# Mutating a minibinder against a Streptomyces DUF4158 protein

The target was a DUF4158 domain-containing protein from Streptomyces: MARTPLDLDELVEHWTLLKDEQALVSGKRGATRLGLAVLLKFYTQYGRFPRNRAELPGEAVEFVARSVQVPASELWVRWSAGRRRCTGRGR

The starting minibinder was: MNLEKEIEKLMEKMMKEAKKILLDFAGDAAKSKKGKKKIEKDVKDLVKFFKRKGIIAKVLKLLLQ

A model of the two together, with the target as the first chain:
């Protein structure tokens, strides 16, 4: 199995919003709330922000999405939208 | 070395990076002036949070090694 299902320990340790982190995002809604929470945990773990969607682990985004009660699809759809929305240029 | 100036430089870099990402997340909402201002505030809140938690200083320490 290439996936690490027992990344539960990593999700709990690195992708769980703490009390003050929950307070930071508590006034936000929708994709911004989810995006802010994901950037918060990513930066805390890696010391930088992600350069692209591929750097965001799907399991981590889903875990965070549940904790902030925002569907992960809000993030995936919006981040990938630049691919078709900008120019419609091919590859 | 001026540690405060280096902290401010890193905070500005973080704000620019986070703003770009959140604007992409916001999609159509990012097209309005009001939506962009809201994102800028959210980014400032995030970076100020990191400063309060000592994360800025920790990252700078690693960069200076």
């Amino acid at each position: 199995m290439a996936r690490t299902p027992l990344d539960l320990d990593e999700l709990v340790e690195h992708w769980t919003l703490l009390k003050d982190e929950q307070a930071l995002v508590s006034g936000k809604r929708g994709a911004t709330r989810l995006g802010l929470a994901v950037l918060l945990k990513f930066y805390t773990q890696y010391g930088r922000f992600p350069r692209n969607r591929a750097e965001l682990p799907g399991e981590a985004v889903e875990f965070v999405a549940r904790s902030v009660q925002v569907p992960a699809s809000e993030l995936w759809v919006r981040w990938s939208a630049g691919r078709r929305r900008c120019t419609g240029r091919g590859r | 070395m001026n540690l405060e100036k280096e902290i401010e430089k890193l905070m500005e870099k973080m704000m620019k990076e986070a703003k770009k990402i959140l604007l992409d997340f916001a999609g159509d909402a990012a097209k309005s002036k009001k939506g962009k201002k809201k994102i800028e505030k959210d980014v400032k809140d995030l970076v100020k949070f990191f400063k309060r938690k000592g994360i800025i200083a920790k990252v700078l320490k690693l960069l200076l090694q």

All structures and binding effects described here were computed from models of the complex, and none was measured.

## 1. Position 21

Leucine in place of Ile21, in the binder's first helix, was predicted to be neutral. Leucine kept the contacts with target Leu39, Phe49 and Pro50 but lost Trp79, while binder Phe25 gained target Leu39. The two isomers apparently suited this hydrophobic patch about equally, and the starting design remained the parent sequence.

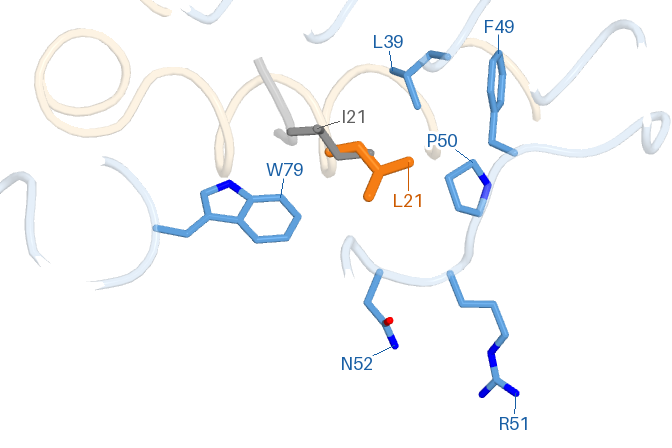
Leucine (orange) in place of Ile21 (gray), with target residues in blue, including Leu39, Phe49, Pro50 and Trp79. In every panel, a dashed line is a polar contact in that particular model; the text follows the consensus of the predictions, so the two can differ.

## 2. Positions 18, 26 and 46

Serine in place of Ala18, glutamate in place of Ala26 and aspartate in place of Leu46 were together predicted to be strongly deleterious. The binder could not be placed reliably on the target. Previously, its Ala18 had touched target Phe49, Ala26 had grazed target Arg78, and Leu46, in the second helix, had nestled against target Leu36, Leu40 and Phe49. Burying a carboxylate in that last site was plausibly costly, though no mutation was isolated.

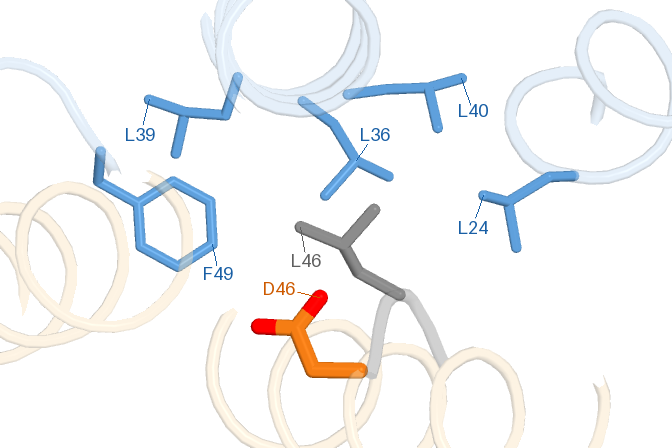
Aspartate in place of Leu46, laid onto the earlier pose beside target Leu36, Leu40 and Phe49.

## 3. Position 50

Leucine in place of Phe50, in the second helix, was predicted to be beneficial and entered the parent sequence. The smaller side chain retained target Leu40 and Tyr43 but gave up target Phe49, as did binder Ile21. In the third helix, binder Ile55 and Val59 gained target Thr44 and Gly47, respectively, suggesting that removing the ring let this helix settle closer.

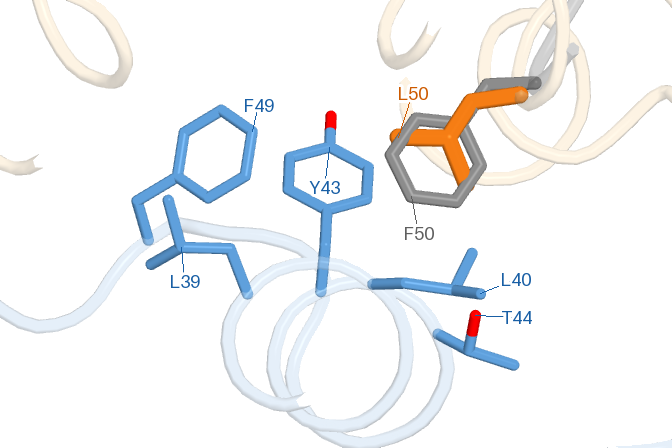
Leucine in place of Phe50, near target Leu40, Tyr43, Thr44 and Phe49.

## 4. Positions 14 and 22

A design with leucine in place of Met14 and lysine in place of Leu22, both in the first helix, was predicted to be strongly deleterious. Leu14 still met target Tyr43 and Phe49. However, where Leu22 had rested against target Gly35, Leu36 and Leu39, lysine only brushed Thr32 and Leu39, perhaps because its charge favored water. Binder Leu50 also lost target Leu40.

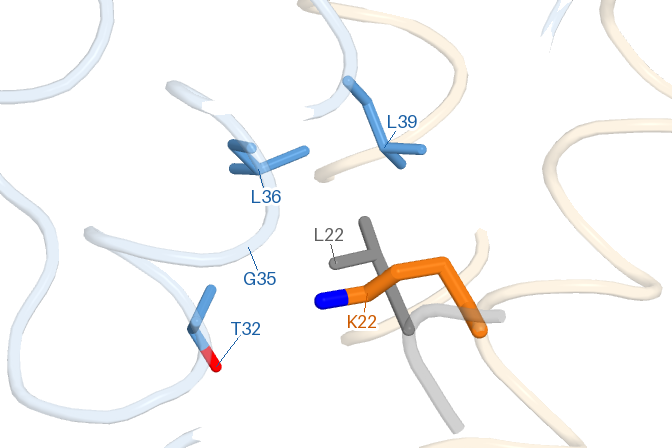
Lysine in place of Leu22, near target Thr32, Gly35, Leu36 and Leu39.

## 5. Positions 45 and 53

Glutamate in place of Asp45 and arginine in place of Lys53 were jointly predicted to be neutral and were not kept. Both second-helix mutations conserved charge. Glu45 preserved the salt bridge to target Lys28, while Arg53 paired with target Glu21 instead of Asp20, apparently an even trade.

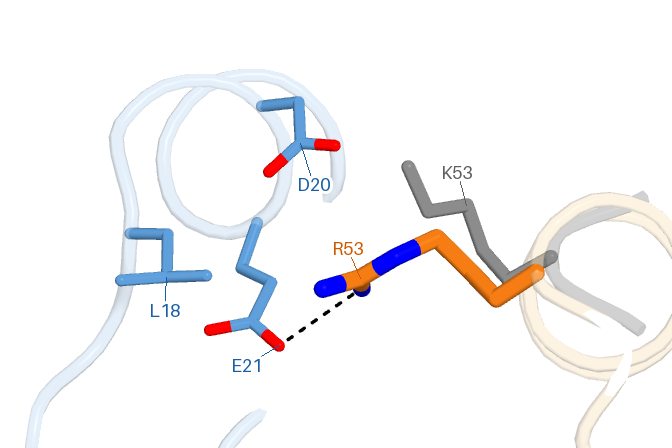
Arginine in place of Lys53, near target Leu18, Asp20 and Glu21.

## 6. Position 14

On its own, leucine in place of Met14 was predicted to be neutral, leaving the parent sequence unchanged. Either side chain covered target Tyr43 and Phe49, although binder Ile21 lost target Pro50 and binder Leu50 lost target Leu40. This result pointed to Lys22 as the main liability in design 4.

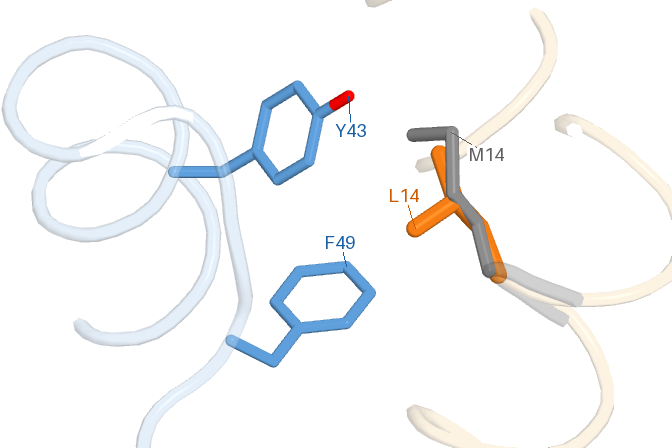
Leucine in place of Met14, near target Tyr43 and Phe49.

## 7. Positions 21 and 26

Combining glutamate in place of Ile21 with tryptophan in place of Ala26 was predicted to be strongly deleterious. Glu21 kept target Pro50 but lost Leu39 and Trp79, and binder Leu22 lost target Leu36. Trp26 reached target Ala31 and Thr32, hydrogen bonding to the latter. These additions may have been outweighed by placing a charge against a hydrophobic patch.

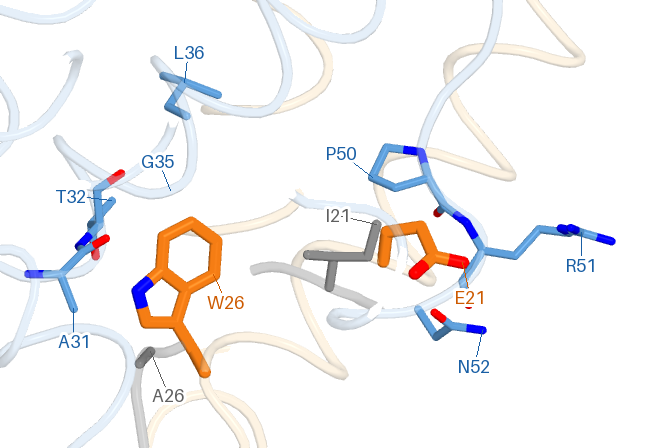
Glutamate in place of Ile21 and tryptophan in place of Ala26, near target Ala31, Thr32 and Pro50.

## 8. Positions 16 and 24

Arginine in place of Lys16 and threonine in place of Asp24, both in the first helix, were predicted to be beneficial together and joined the parent sequence. Neither residue at position 16 made lasting target contact. Thr24 exchanged a salt bridge with target Arg83 for contact with Trp79, and binder Phe25 gained target Ala31. Threonine's methyl group may have suited the indole ring, but its contribution was not separated from arginine's.

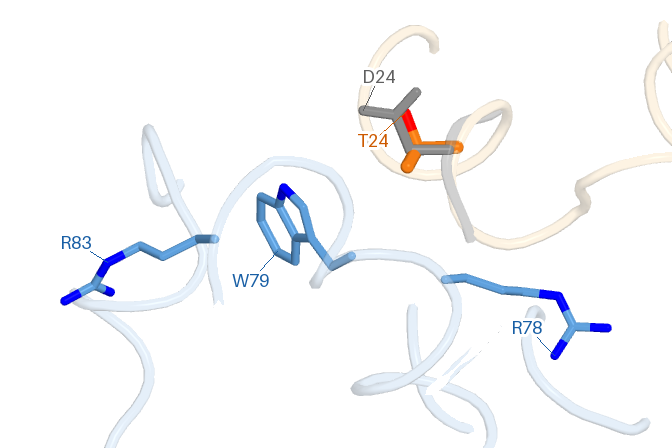
Threonine in place of Asp24, near target Arg78, Trp79 and Arg83.

## 9. Position 39

Leucine in place of Ile39 was predicted to be neutral and was not retained. This second-helix position had no persistent contact with the target before or after, so the conservative swap probably left the interface undisturbed.

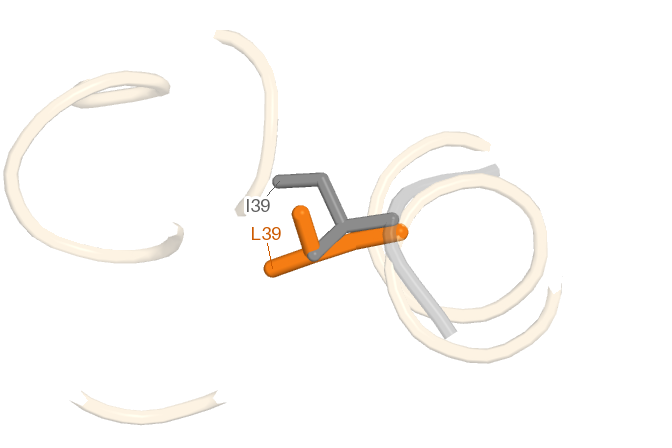
Leucine in place of Ile39, with no target residue close enough to draw.

## 10. Positions 21, 45 and 59

Arginine in place of Ile21, asparagine in place of Asp45 and leucine in place of Val59 made a design predicted to be strongly deleterious. Arg21 still touched target Leu39 and Trp79 and hydrogen bonded to the Pro50 backbone, but brought charge into nonpolar surroundings. Asn45 forfeited the salt bridge to target Lys28, while Leu59 retained target Tyr43 and Gly47. Either charge change could have contributed.

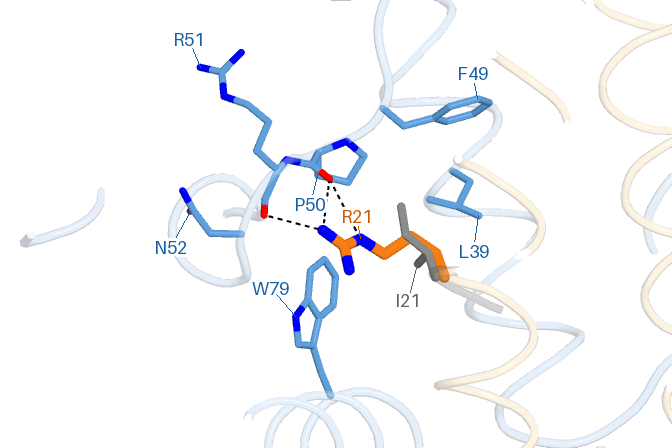
Arginine in place of Ile21, near target Leu39, Pro50 and Trp79.

## 11. Positions 10, 21 and 49

Isoleucine in place of Leu10, leucine in place of Ile21 and leucine in place of binder Phe49 were collectively predicted to be beneficial, giving a new parent sequence. Position 10 still only grazed target Tyr43, and Leu21 held target Leu39 and Trp79 but lost Pro50.

In the second helix, Leu49 kept target Asp20, Glu21, Leu24 and Leu40, while nearby binder Lys53 added a salt bridge to target Glu21. Binder Phe25 also gained target Leu39. The smaller residue at position 49 may have made room for the lysine, although the gain could be assigned only to the combination.

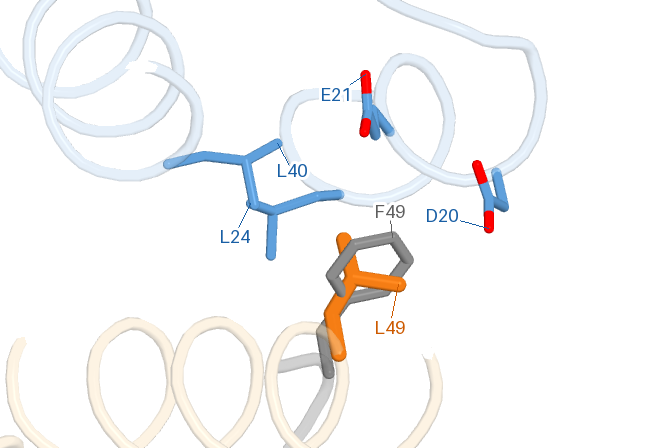
Leucine in place of binder Phe49, near target Asp20, Glu21, Leu24 and Leu40.

## 12. Positions 24, 38 and 49

Aspartate in place of Thr24, glutamate in place of Lys38 and histidine in place of Leu49 were predicted to be deleterious as a set. Position 24 stayed in marginal contact with target Arg78 and Trp79, and position 38 remained off the interface. His49 lost target Glu21 and Leu40, and binder Lys53 lost its bridge to that glutamate. A polar imidazole may have fitted here less well than leucine.

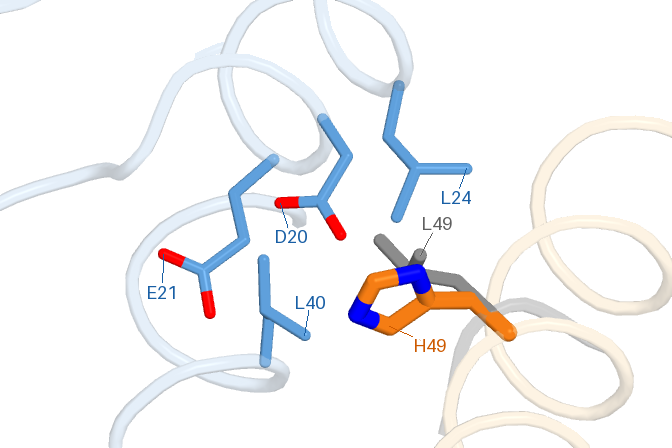
Histidine in place of Leu49, near target Asp20, Glu21, Leu24 and Leu40.

## 13. Position 50

Methionine in place of Leu50 was predicted to be deleterious. It kept target Tyr43 but traded Leu40 for Phe49. Binder Glu17 and Leu21 also gained target Phe49, while binder Leu49 lost target Leu40 and binder Val59 lost target Gly47. Since both side chains were hydrophobic, shape probably mattered, with the longer methionine disturbing its neighbors' fit.

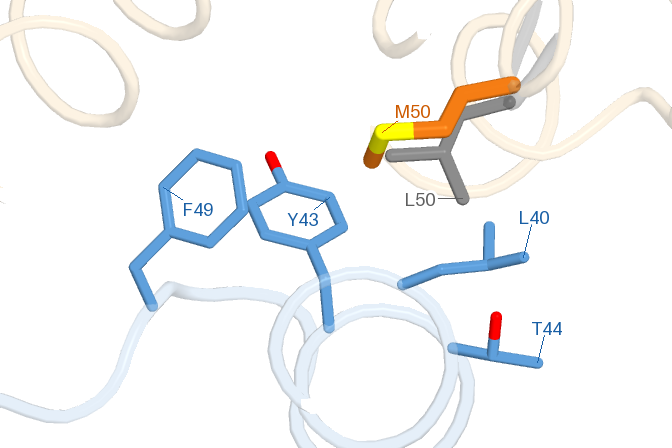
Methionine in place of Leu50, near target Leu40, Tyr43, Thr44 and Phe49.

## 14. Positions 46 and 50

With lysine in place of Leu46 and glutamine in place of Leu50, the effect was predicted to be strongly deleterious. No trustworthy bound arrangement emerged. Between them, the two leucines had covered target Leu24, Leu36, Leu40, Tyr43 and Phe49, so charged and polar replacements likely dismantled the hydrophobic center of the interface.

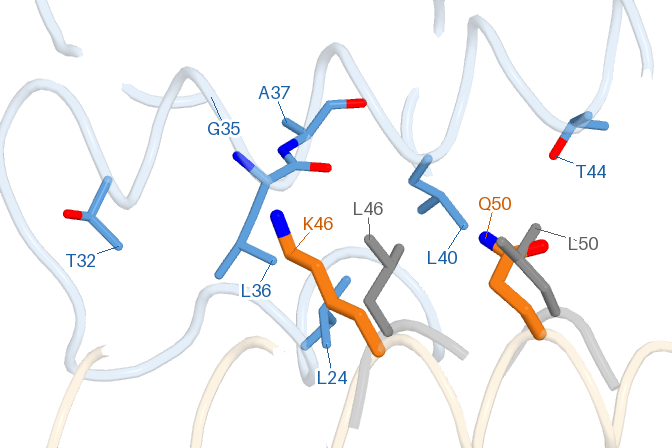
Lysine in place of Leu46 and glutamine in place of Leu50, laid onto the earlier pose beside target Leu24, Leu36 and Leu40.

## 15. Positions 50 and 53

Pairing isoleucine in place of Leu50 with leucine in place of Lys53 was predicted to be deleterious. Like methionine, Ile50 exchanged target Leu40 for Phe49. Leu53 made only glancing contacts and could not form the salt bridges to target Asp20 and Glu21, while binder Lys41 approached the like-charged target Lys28. Both packing and electrostatics may have suffered.

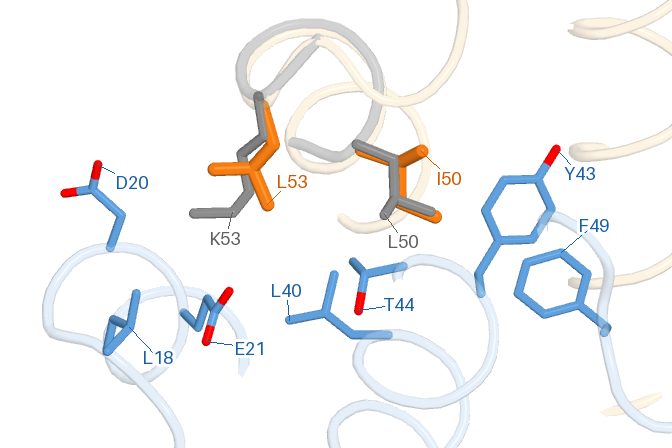
Isoleucine in place of Leu50 and leucine in place of Lys53, near target Asp20, Glu21, Leu40 and Tyr43.

## 16. Positions 21 and 55

Phenylalanine in place of Leu21 and serine in place of Ile55 were together predicted to be strongly deleterious. Phe21 added target Pro50 and Leu56 to its partners, but binder Phe25 lost target Leu39. Ser55 kept target Tyr43 and lost Thr44. Crowding at the first helix, reduced hydrophobic cover from the third, or both could explain the decline.

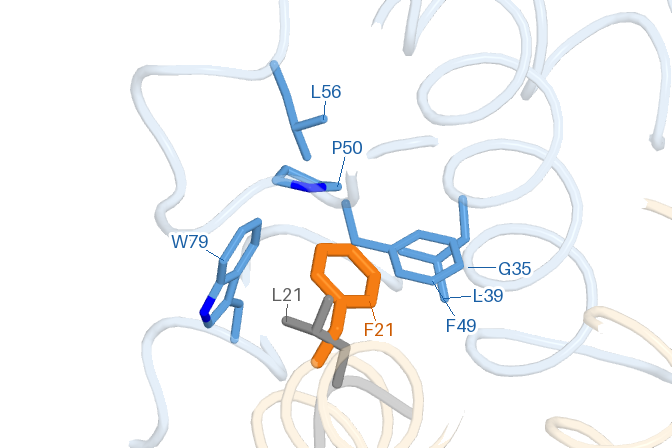
Phenylalanine in place of Leu21, near target Leu39, Pro50, Leu56 and Trp79.

## 17. Position 25

Leucine in place of Phe25, in the first helix, was predicted to be deleterious. The ring had spanned target Ala31, Gly35, Leu39, Leu75 and Trp79, of which leucine kept only Ala31 and Trp79. A new backbone hydrogen bond to target Arg78 did not compensate, suggesting that this broad site needed the larger side chain.

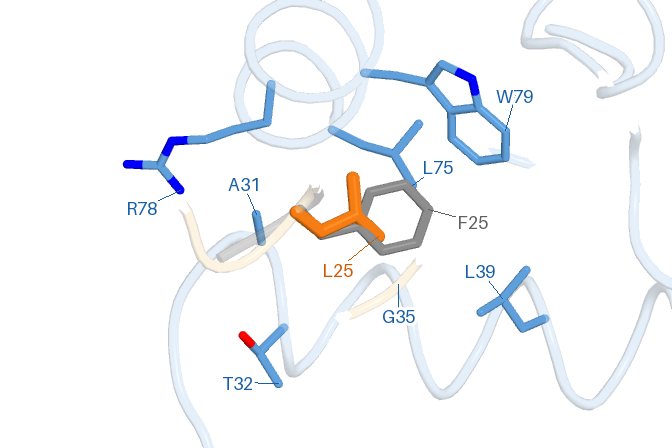
Leucine in place of Phe25, near target Ala31, Gly35, Leu39, Leu75 and Trp79.

## 18. Positions 10, 24 and 43

A design carrying phenylalanine in place of Ile10, aspartate in place of Thr24 and alanine in place of Val43 was predicted to be strongly deleterious. Phe10 still only skimmed target Tyr43, Asp24 lost a faint contact with target Trp79, and binder position 43, in the second helix, stayed off the interface. These contacts did not explain so large a drop, which might have involved the binder's internal packing.

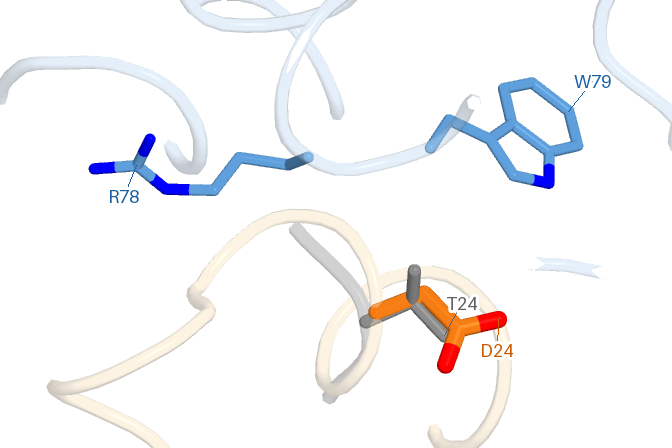
Aspartate in place of Thr24, near target Arg78 and Trp79.

## 19. Position 46

Tyrosine in place of Leu46 was predicted to be strongly deleterious. It retained target Leu24, Leu36, Leu40 and Phe49 and added Leu39, including a hydrogen bond to its backbone. Meanwhile, binder Leu22, Asp42 and Leu49 lost target Leu39, Leu36 and Leu40, respectively. The bulky ring seemingly acted as a wedge, gaining contacts at its neighbors' expense.

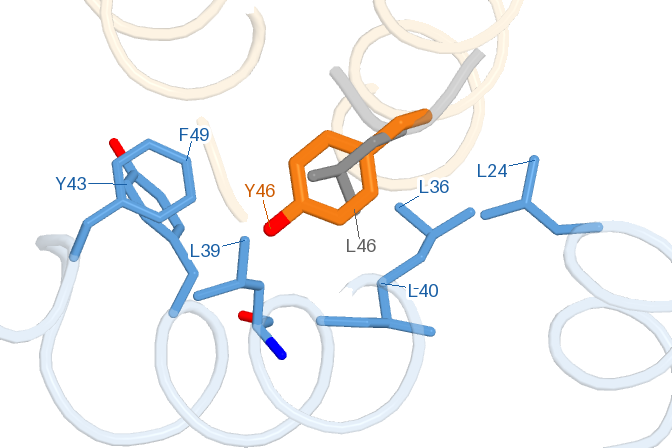
Tyrosine in place of Leu46, near target Leu24, Leu36, Leu39, Leu40 and Phe49.

## What this target wants from a binder

Design 11 was the best overall, with predicted binding far better than at the start: MNLEKEIEKIMEKMMREAKKLLLTFAGDAAKSKKGKKKIEKDVKDLVKLLKRKGIIAKVLKLLLQ

It carried isoleucine in place of Leu10, arginine in place of Lys16, threonine in place of Asp24, and leucine in place of each of Ile21, Phe49 and Phe50.

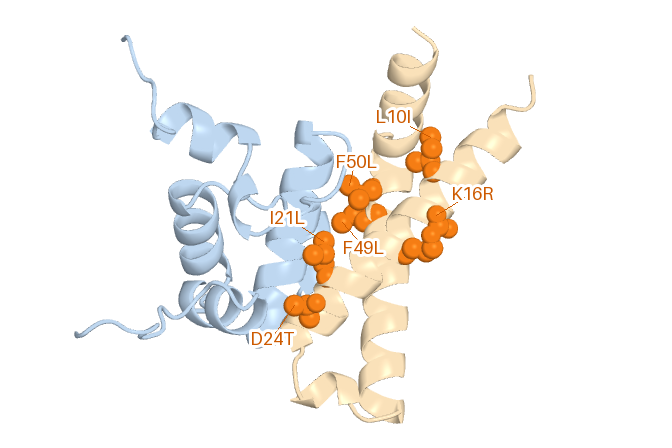
The final complex, with the target pale blue, the binder pale orange and side chains that differ from the start as orange spheres.

The predictions favored a hydrophobic binder face with closely matched side-chain sizes. On the first helix, this meant leucine or isoleucine at 21, leucine at 22 and phenylalanine at 25, covering the region around target Leu36, Leu39 and Trp79. Methionine or leucine at 14 suited target Tyr43 and Phe49. On the second helix, leucines at 46, 49 and 50 surrounded target Leu40, while the third helix laid Ile55 and Val59 against target Tyr43.

At the edges, the favored design paired binder Asp42 with target Lys28 and binder Lys53 with target Asp20 and Glu21. Threonine at 24 was also favored, though only tested in combination.

The predictions disfavored designs with charge at binder positions 21, 22 or 46, or polar residues at 49, 50 or 55, on evidence mostly from combined mutations. Single mutations argued against tyrosine at 46, phenylalanine or methionine at 50, and leucine at 25. An added hydrogen bond did not rescue a design whose hydrophobic fit had been disturbed.